Student: The target is a BC1872 family protein from an unclassified Paenibacillus: MTQTALTREQVLAMEPGQELDALVAQHVMGWHKGDPWGGAYWVDSDKCLRYEILVFKPSLHINIAWGVGEWFAETGIRGRYAKRLKEVILANKGECSTFDMVHASPADRCKAALLAVLDL
The starting antibody Fv, with HC and LC each numbered sequentially, is: VH: EVQLVESGGGLVQPGGSLRLSCAASGFTFLEHSMHWVRQAPGKGLEWVAVIFAYSGNTAYADSVKGRFTISADTSKNTAYLQMNSLRAEDTAVYYCARDLGFDPLIFGYWGQGTLVTVSS VL: DIQMTQSPSSLSASVGDRVTITCRASQDIKNYLAWYQQKPGKAPKLLIYSASTLQSGVPSRFSGSGSGTDFTLTISSLQPEDFATYYCQQRSTYGPTFGQGTKVEIK

The two are predicted to dock like this:
Amino acid sequence: MTQTALTREQVLAMEPGQELDALVAQHVMGWHKGDPWGGAYWVDSDKCLRYEILVFKPSLHINIAWGVGEWFAETGIRGRYAKRLKEVILANKGECSTFDMVHASPADRCKAALLAVLDL
Amino acid sequence: EVQLVESGGGLVQPGGSLRLSCAASGFTFLEHSMHWVRQAPGKGLEWVAVIFAYSGNTAYADSVKGRFTISADTSKNTAYLQMNSLRAEDTAVYYCARDLGFDPLIFGYWGQGTLVTVSS
Amino acid sequence: DIQMTQSPSSLSASVGDRVTITCRASQDIKNYLAWYQQKPGKAPKLLIYSASTLQSGVPSRFSGSGSGTDFTLTISSLQPEDFATYYCQQRSTYGPTFGQGTKVEIK
Repeated sequence: MTQTALTREQVLAMEPGQELDALVAQHVMGWHKGDPWGGAYWVDSDKCLRYEILVFKPSLHINIAWGVGEWFAETGIRGRYAKRLKEVILANKGECSTFDMVHASPADRCKAALLAVLDL
Repeated sequence: EVQLVESGGGLVQPGGSLRLSCAASGFTFLEHSMHWVRQAPGKGLEWVAVIFAYSGNTAYADSVKGRFTISADTSKNTAYLQMNSLRAEDTAVYYCARDLGFDPLIFGYWGQGTLVTVSS
Repeated sequence: DIQMTQSPSSLSASVGDRVTITCRASQDIKNYLAWYQQKPGKAPKLLIYSASTLQSGVPSRFSGSGSGTDFTLTISSLQPEDFATYYCQQRSTYGPTFGQGTKVEIK
């Protein structure tokens, strides 16, 4: 069986929630699940505790989604992130103004981040 | 604004017990971890314990494991430290601290501290 | 446990001086380091996290650098209100640990 690769269409169709949040943690933040203190945590590649899984909800909370977006400030793909955000908003609303970009939902920001990192 | 107010410190004999409280306000308690950090007179800082408010998960420094219990009452936005089998080396100012949110092991906000003196 | 060793234990400096405090970890902690300021009788205050990121509201004269095992806190132009004890703290493993502190005194 081929491993299921994420497609652009699958990302665009996702609902806000745990599945989208987990994809952001794994693909955008580079975290994986870990159990350093007998709980369920996102840990980084150095096995350092980064976030409690049940509290990391970038698709639902704008402050967390904003923090995900800030990651791109130090990358060579910030322009790709901005382009994908516009595309996500266009897909949802049929138009995308500067206002729409500034006020993009947490979920749209998460989708944009995934599309950007995965180059979809 | 974030506020953390400790109470419950005092003088206690070796082998005794004491319960500290940390009343929190100005933030969403369930989104954060709460910590106790202590400072012996004239000495440096020592992390003691953590509770993750949402899950109830806890962890302890080896020096207090088995003797201290951290807990929280989320309906009151209050963390507690139950200290049993107290020893002279537990004498310290005990600070309550809240995480930065995106990093659960960086202490962004601190209370004023409460003094615990263990003396025969 | 990861031991954090600060240097110097204390220093005296004049207002306007550039002050440098170092912190050494007993093993590689990447950039998982924070700096705190503590004034007498007060709780610690977070200055810097992730080795070099300034906490909101902290004056720009404070900066942090380093990675791996060697880290530096710099005050570019010491002010009277910077008289305090400074602590580094690692968070690369489960149990965070602090350095022993560096006391900065004004000459």
All structures and changes in binding here are predictions, not measurements.

What happens with HC E31Q and LC G95I?

Tutor: Predicted affinity is higher, making this the current lead. In CDR-H1, E31 only grazes target V55 and H61, whereas the neutral Q31 rests against V55 and hydrogen-bonds to N63. HC F102 also gains contacts with target F56, V68 and R50. LC 95 makes no lasting contact either way, so Q31 is the likelier cause, though the mutations are not separated.

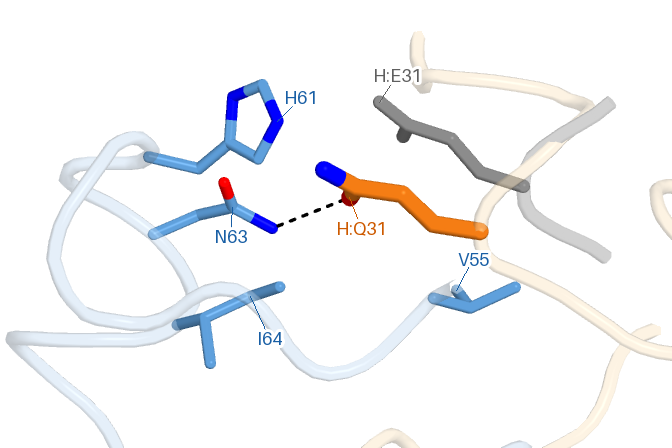
HC E31Q beside target V55, H61, N63 and I64, with the old side chain gray, the new one orange and the target blue. Dashes in these pictures mark polar contacts in a single prediction; the text follows the consensus of the predictions, so the two can differ.

Student: And HC D103A, in CDR-H3?

Tutor: Computed binding goes down. D103 forms a salt bridge with target R50, which alanine hardly reaches. LC R91 also ends up near R50, so the acid probably helps offset neighboring positive charges. The lead keeps D103.

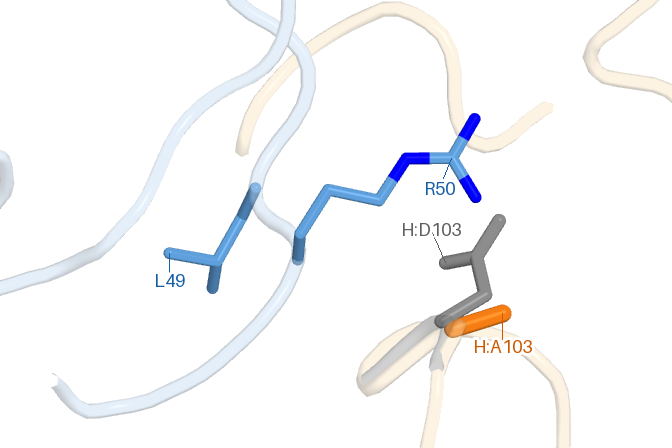
HC D103A with target L49 and R50.

Student: What about HC F52K with LC Y32M?

Tutor: It ranks far worse, and the complex cannot be placed reliably. HC F52 lies against target W37, Y41, L49 and E52, while LC Y32 hydrogen-bonds to D44 and D46. Lysine lacks the flat ring and methionine the hydroxyl, so either could be responsible.

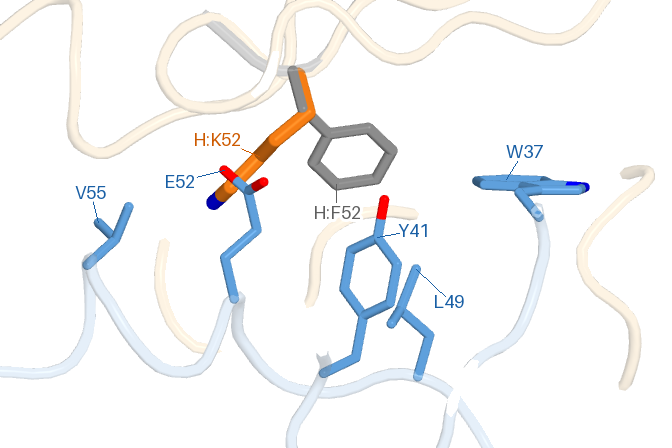
HC F52K overlaid on the lead's pose, with target W37, Y41, L49, E52 and V55.

Student: How does HC S55D fare?

Tutor: Predicted affinity is much lower, with no dependable pose. S55, in CDR-H2, hydrogen-bonds to target E52 on a strand. Aspartate presumably removes that donor and sets one negative charge against another.

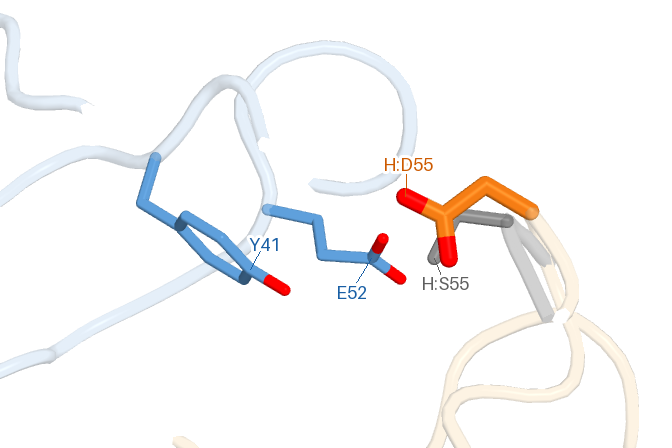
HC S55D overlaid on the lead's pose, with target Y41 and E52.

Student: Suppose we combine HC L30V and HC P104E?

Tutor: Computed binding falls sharply. Position 30 just brushes target V55 either way. P104 sits against target L49 and R50; glutamate keeps L49, trades R50 for Y51 and hydrogen-bonds to the E52 backbone. Losing proline's rigidity or bringing an acid near E52 may outweigh that bond, but L30V could contribute too.

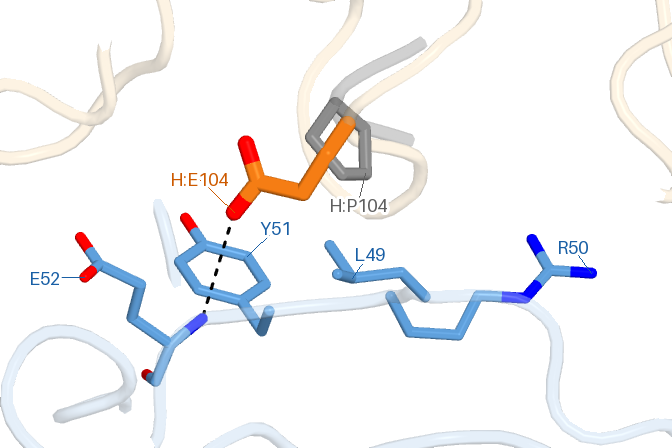
HC P104E with target L49, R50, Y51 and E52.

Student: What do HC S55H and LC Y94D do?

Tutor: The mutant ranks much worse, and its pose is uncertain. Histidine may be too bulky for serine's place beside target E52. In CDR-L3, Y94 covers target P36 and W37 and hydrogen-bonds to the K47 backbone, a reach aspartate lacks. Their effects cannot be separated.

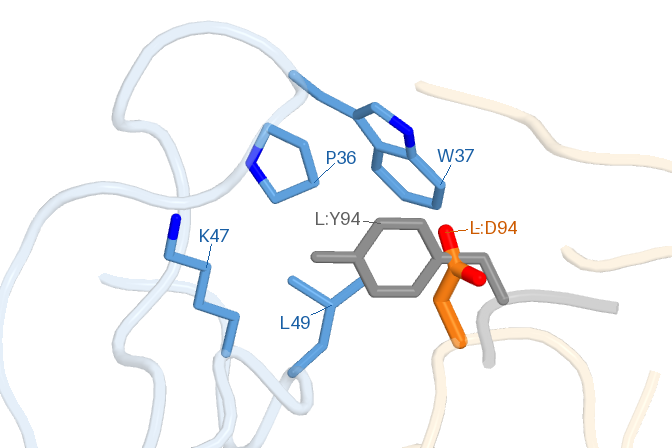
LC Y94D with target P36, W37, K47 and L49.

Student: And HC F102H together with LC Y94W?

Tutor: Predicted affinity is far lower, without a trustworthy pose. F102 nestles among target M29, W31, Y51, F56, I64, G67 and V68, a largely hydrophobic pocket that probably disfavors polar histidine. Tryptophan at LC 94 also adds bulk and removes the hydroxyl, so this pair alone cannot assign the loss.

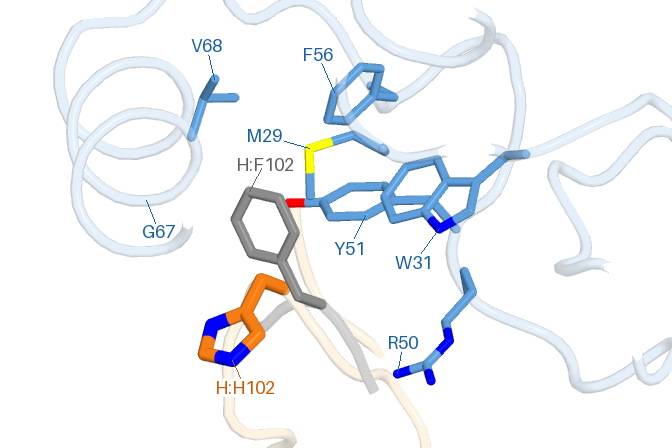
HC F102H with target M29, W31, R50, Y51, F56, G67 and V68.

Student: What about HC A59K plus LC R91N?

Tutor: Computed binding goes up, and this becomes the current lead. HC 59 touches target W37 before and after, but lysine could offer the ring a longer aliphatic surface or a cation–π interaction. LC N91 gives up arginine's hydrogen bond to the target L49 backbone and only skims C48. HC Q31 also picks up target I64.

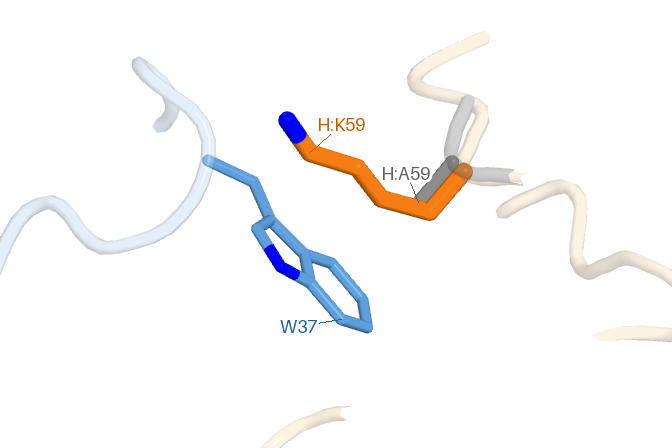
HC A59K with target W37.

Student: How do HC V50D and HC F52Y work together?

Tutor: They rank far worse, leaving the binding arrangement unresolved. Both original residues lean on target W37. Aspartate probably buries a charge against that ring, while tyrosine's hydroxyl may crowd the space near target Y41, L49 and E52. Either might be the problem.

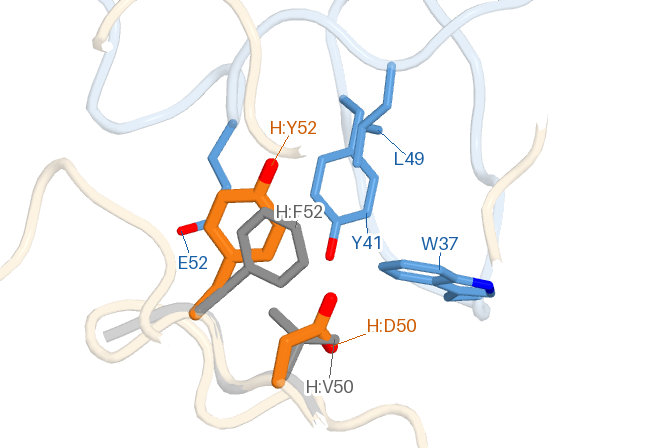
HC F52Y and V50D overlaid on the lead's pose, with target W37, Y41, L49 and E52.

Student: What does HC F102H do alone?

Tutor: Computed binding drops steeply, and no convincing pose emerges. So this mutation suffices without LC Y94W. Histidine could still make F102's backbone hydrogen bond to target R50, which suggests the nonpolar ring is what the pocket needs.

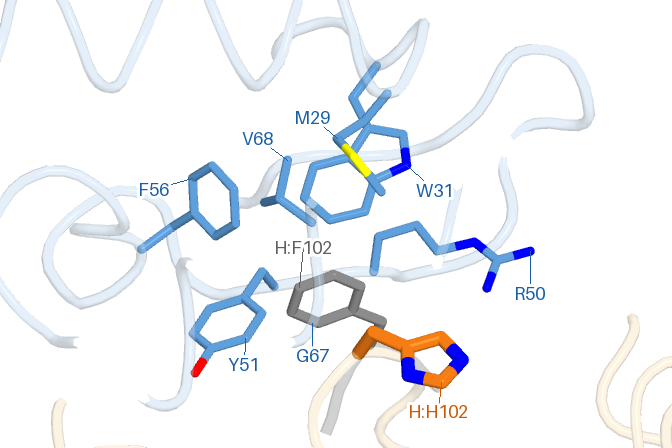
HC F102H overlaid on the lead's pose, with target M29, W31, R50, Y51, F56, G67 and V68.

Student: And HC S55I with LC Y94F?

Tutor: Predicted affinity is much lower, and the placement is unreliable. Isoleucine's side chain cannot hydrogen-bond to target E52. Phenylalanine keeps a ring for target P36 and W37 but lacks the hydroxyl that probably reaches the K47 backbone. Since LC 94 only changes alongside other mutations, its own importance stays open.

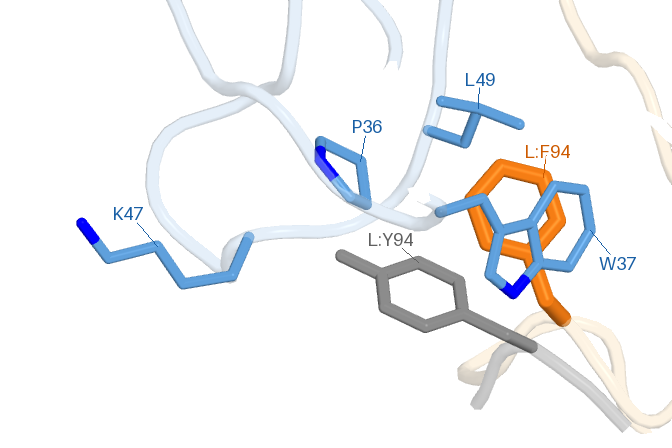
LC Y94F overlaid on the lead's pose, with target P36, W37, K47 and L49.

Student: What comes of HC Q31E and HC S55N?

Tutor: That mutant ranks far worse, with no settled pose. Q31E replaces the amide bonded to target N63 and restores a charge near I64. Yet the starting design has E31 and a defined interface, which casts suspicion on S55N. Asparagine can donate a hydrogen bond, but may not fit serine's spacing to target E52.

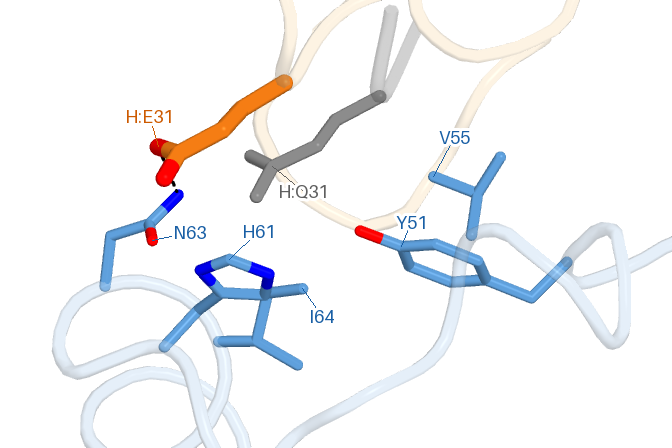
HC Q31E with target Y51, V55, H61, N63 and I64.

Student: How about HC S55K, opposite that glutamate?

Tutor: Computed binding goes down heavily, and the pose is again doubtful. Complementary charge is evidently not enough. Every replacement tried here is larger than serine, so a tight space suited to a small hydroxyl would fit all the results.

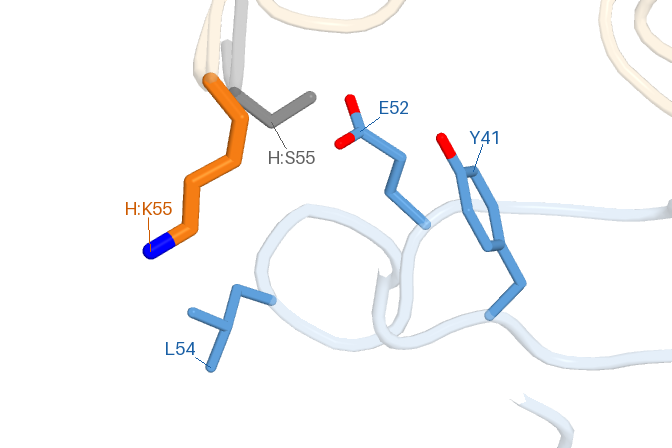
HC S55K overlaid on the lead's pose, with target Y41, E52 and L54.

Student: What if LC N91R restores the starting residue?

Tutor: Predicted affinity is higher, and this is now the current lead. Where asparagine only skims target C48, arginine reaches the L49 backbone and hydrogen-bonds again. LC K30 gains a salt bridge to target D46, LC Y32 closer contact with D44, and HC L105 contact with W37, although LC Y94 leaves W37. The earlier paired gain therefore probably comes from HC A59K, despite LC R91N.

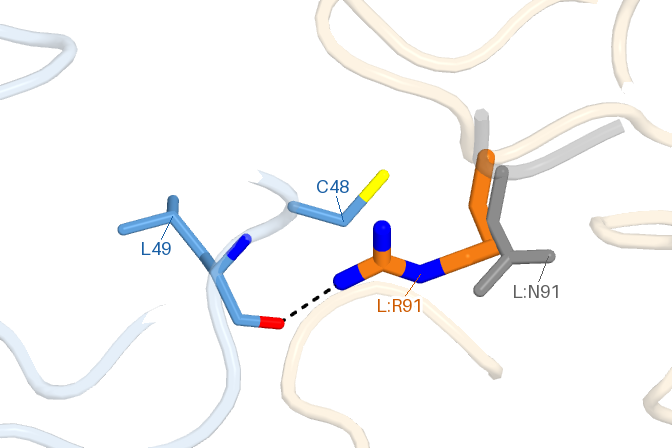
LC N91R with target C48 and L49.

Student: And HC L105W?

Tutor: It ranks much worse. Both side chains touch target W37, but with tryptophan, LC Y32 loses target D44, and LC R91 loses its bond to L49 and sits near the positive R50. The larger ring seems to disturb the neighboring LC contacts, so L105 stays.

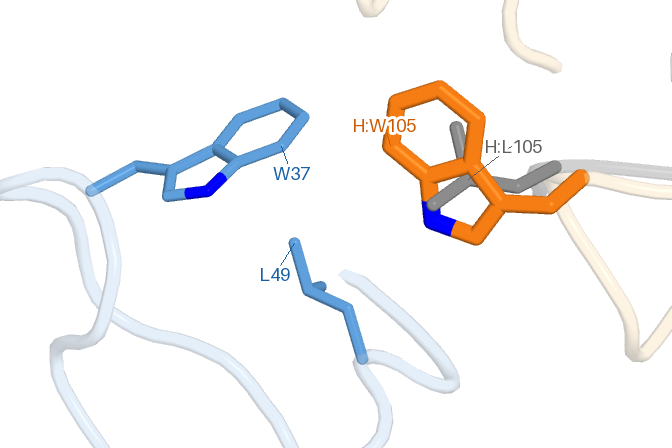
HC L105W with target W37 and L49.

Student: Which design is best overall?

Tutor: The one carrying HC E31Q, HC A59K and LC G95I, with LC R91 restored. It ranks far better than the start and has a confidently predicted interface: VH: EVQLVESGGGLVQPGGSLRLSCAASGFTFLQHSMHWVRQAPGKGLEWVAVIFAYSGNTKYADSVKGRFTISADTSKNTAYLQMNSLRAEDTAVYYCARDLGFDPLIFGYWGQGTLVTVSS VL: DIQMTQSPSSLSASVGDRVTITCRASQDIKNYLAWYQQKPGKAPKLLIYSASTLQSGVPSRFSGSGSGTDFTLTISSLQPEDFATYYCQQRSTYIPTFGQGTKVEIK

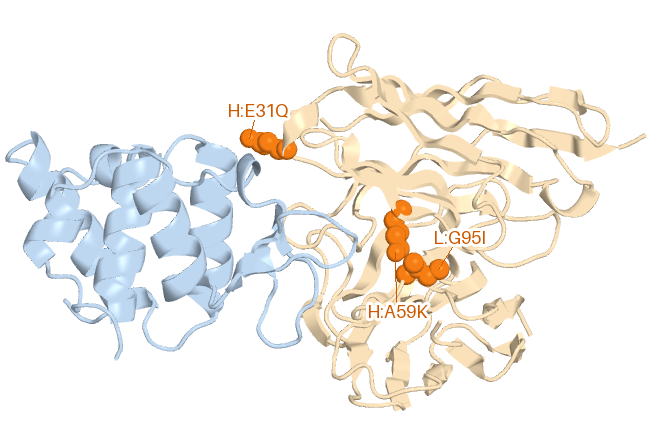
The final complex, with the target pale blue, the binder pale orange and side chains that differ from the start as orange spheres.

Student: So what does this target want from a binder?

Tutor: The predictions favor phenylalanine at HC 102 for the hydrophobic pocket, small serine at HC 55 for target E52, and an acid at HC 103 for target R50. Around target W37 they favor moderately sized HC L105 and probably a long lysine at HC 59. LC 91 does better with an arginine that reaches the target L49 backbone.

With less direct evidence, they support an amide at HC 31 for target N63, nonpolar HC V50 and F52 against W37, HC P104 against L49 and R50, and LC Y32 and K30 facing the acidic loop around D46. They disfavor a polar ring at HC 102, larger side chains at HC 55, removing the charge at HC 103, and tryptophan's bulk at HC 105.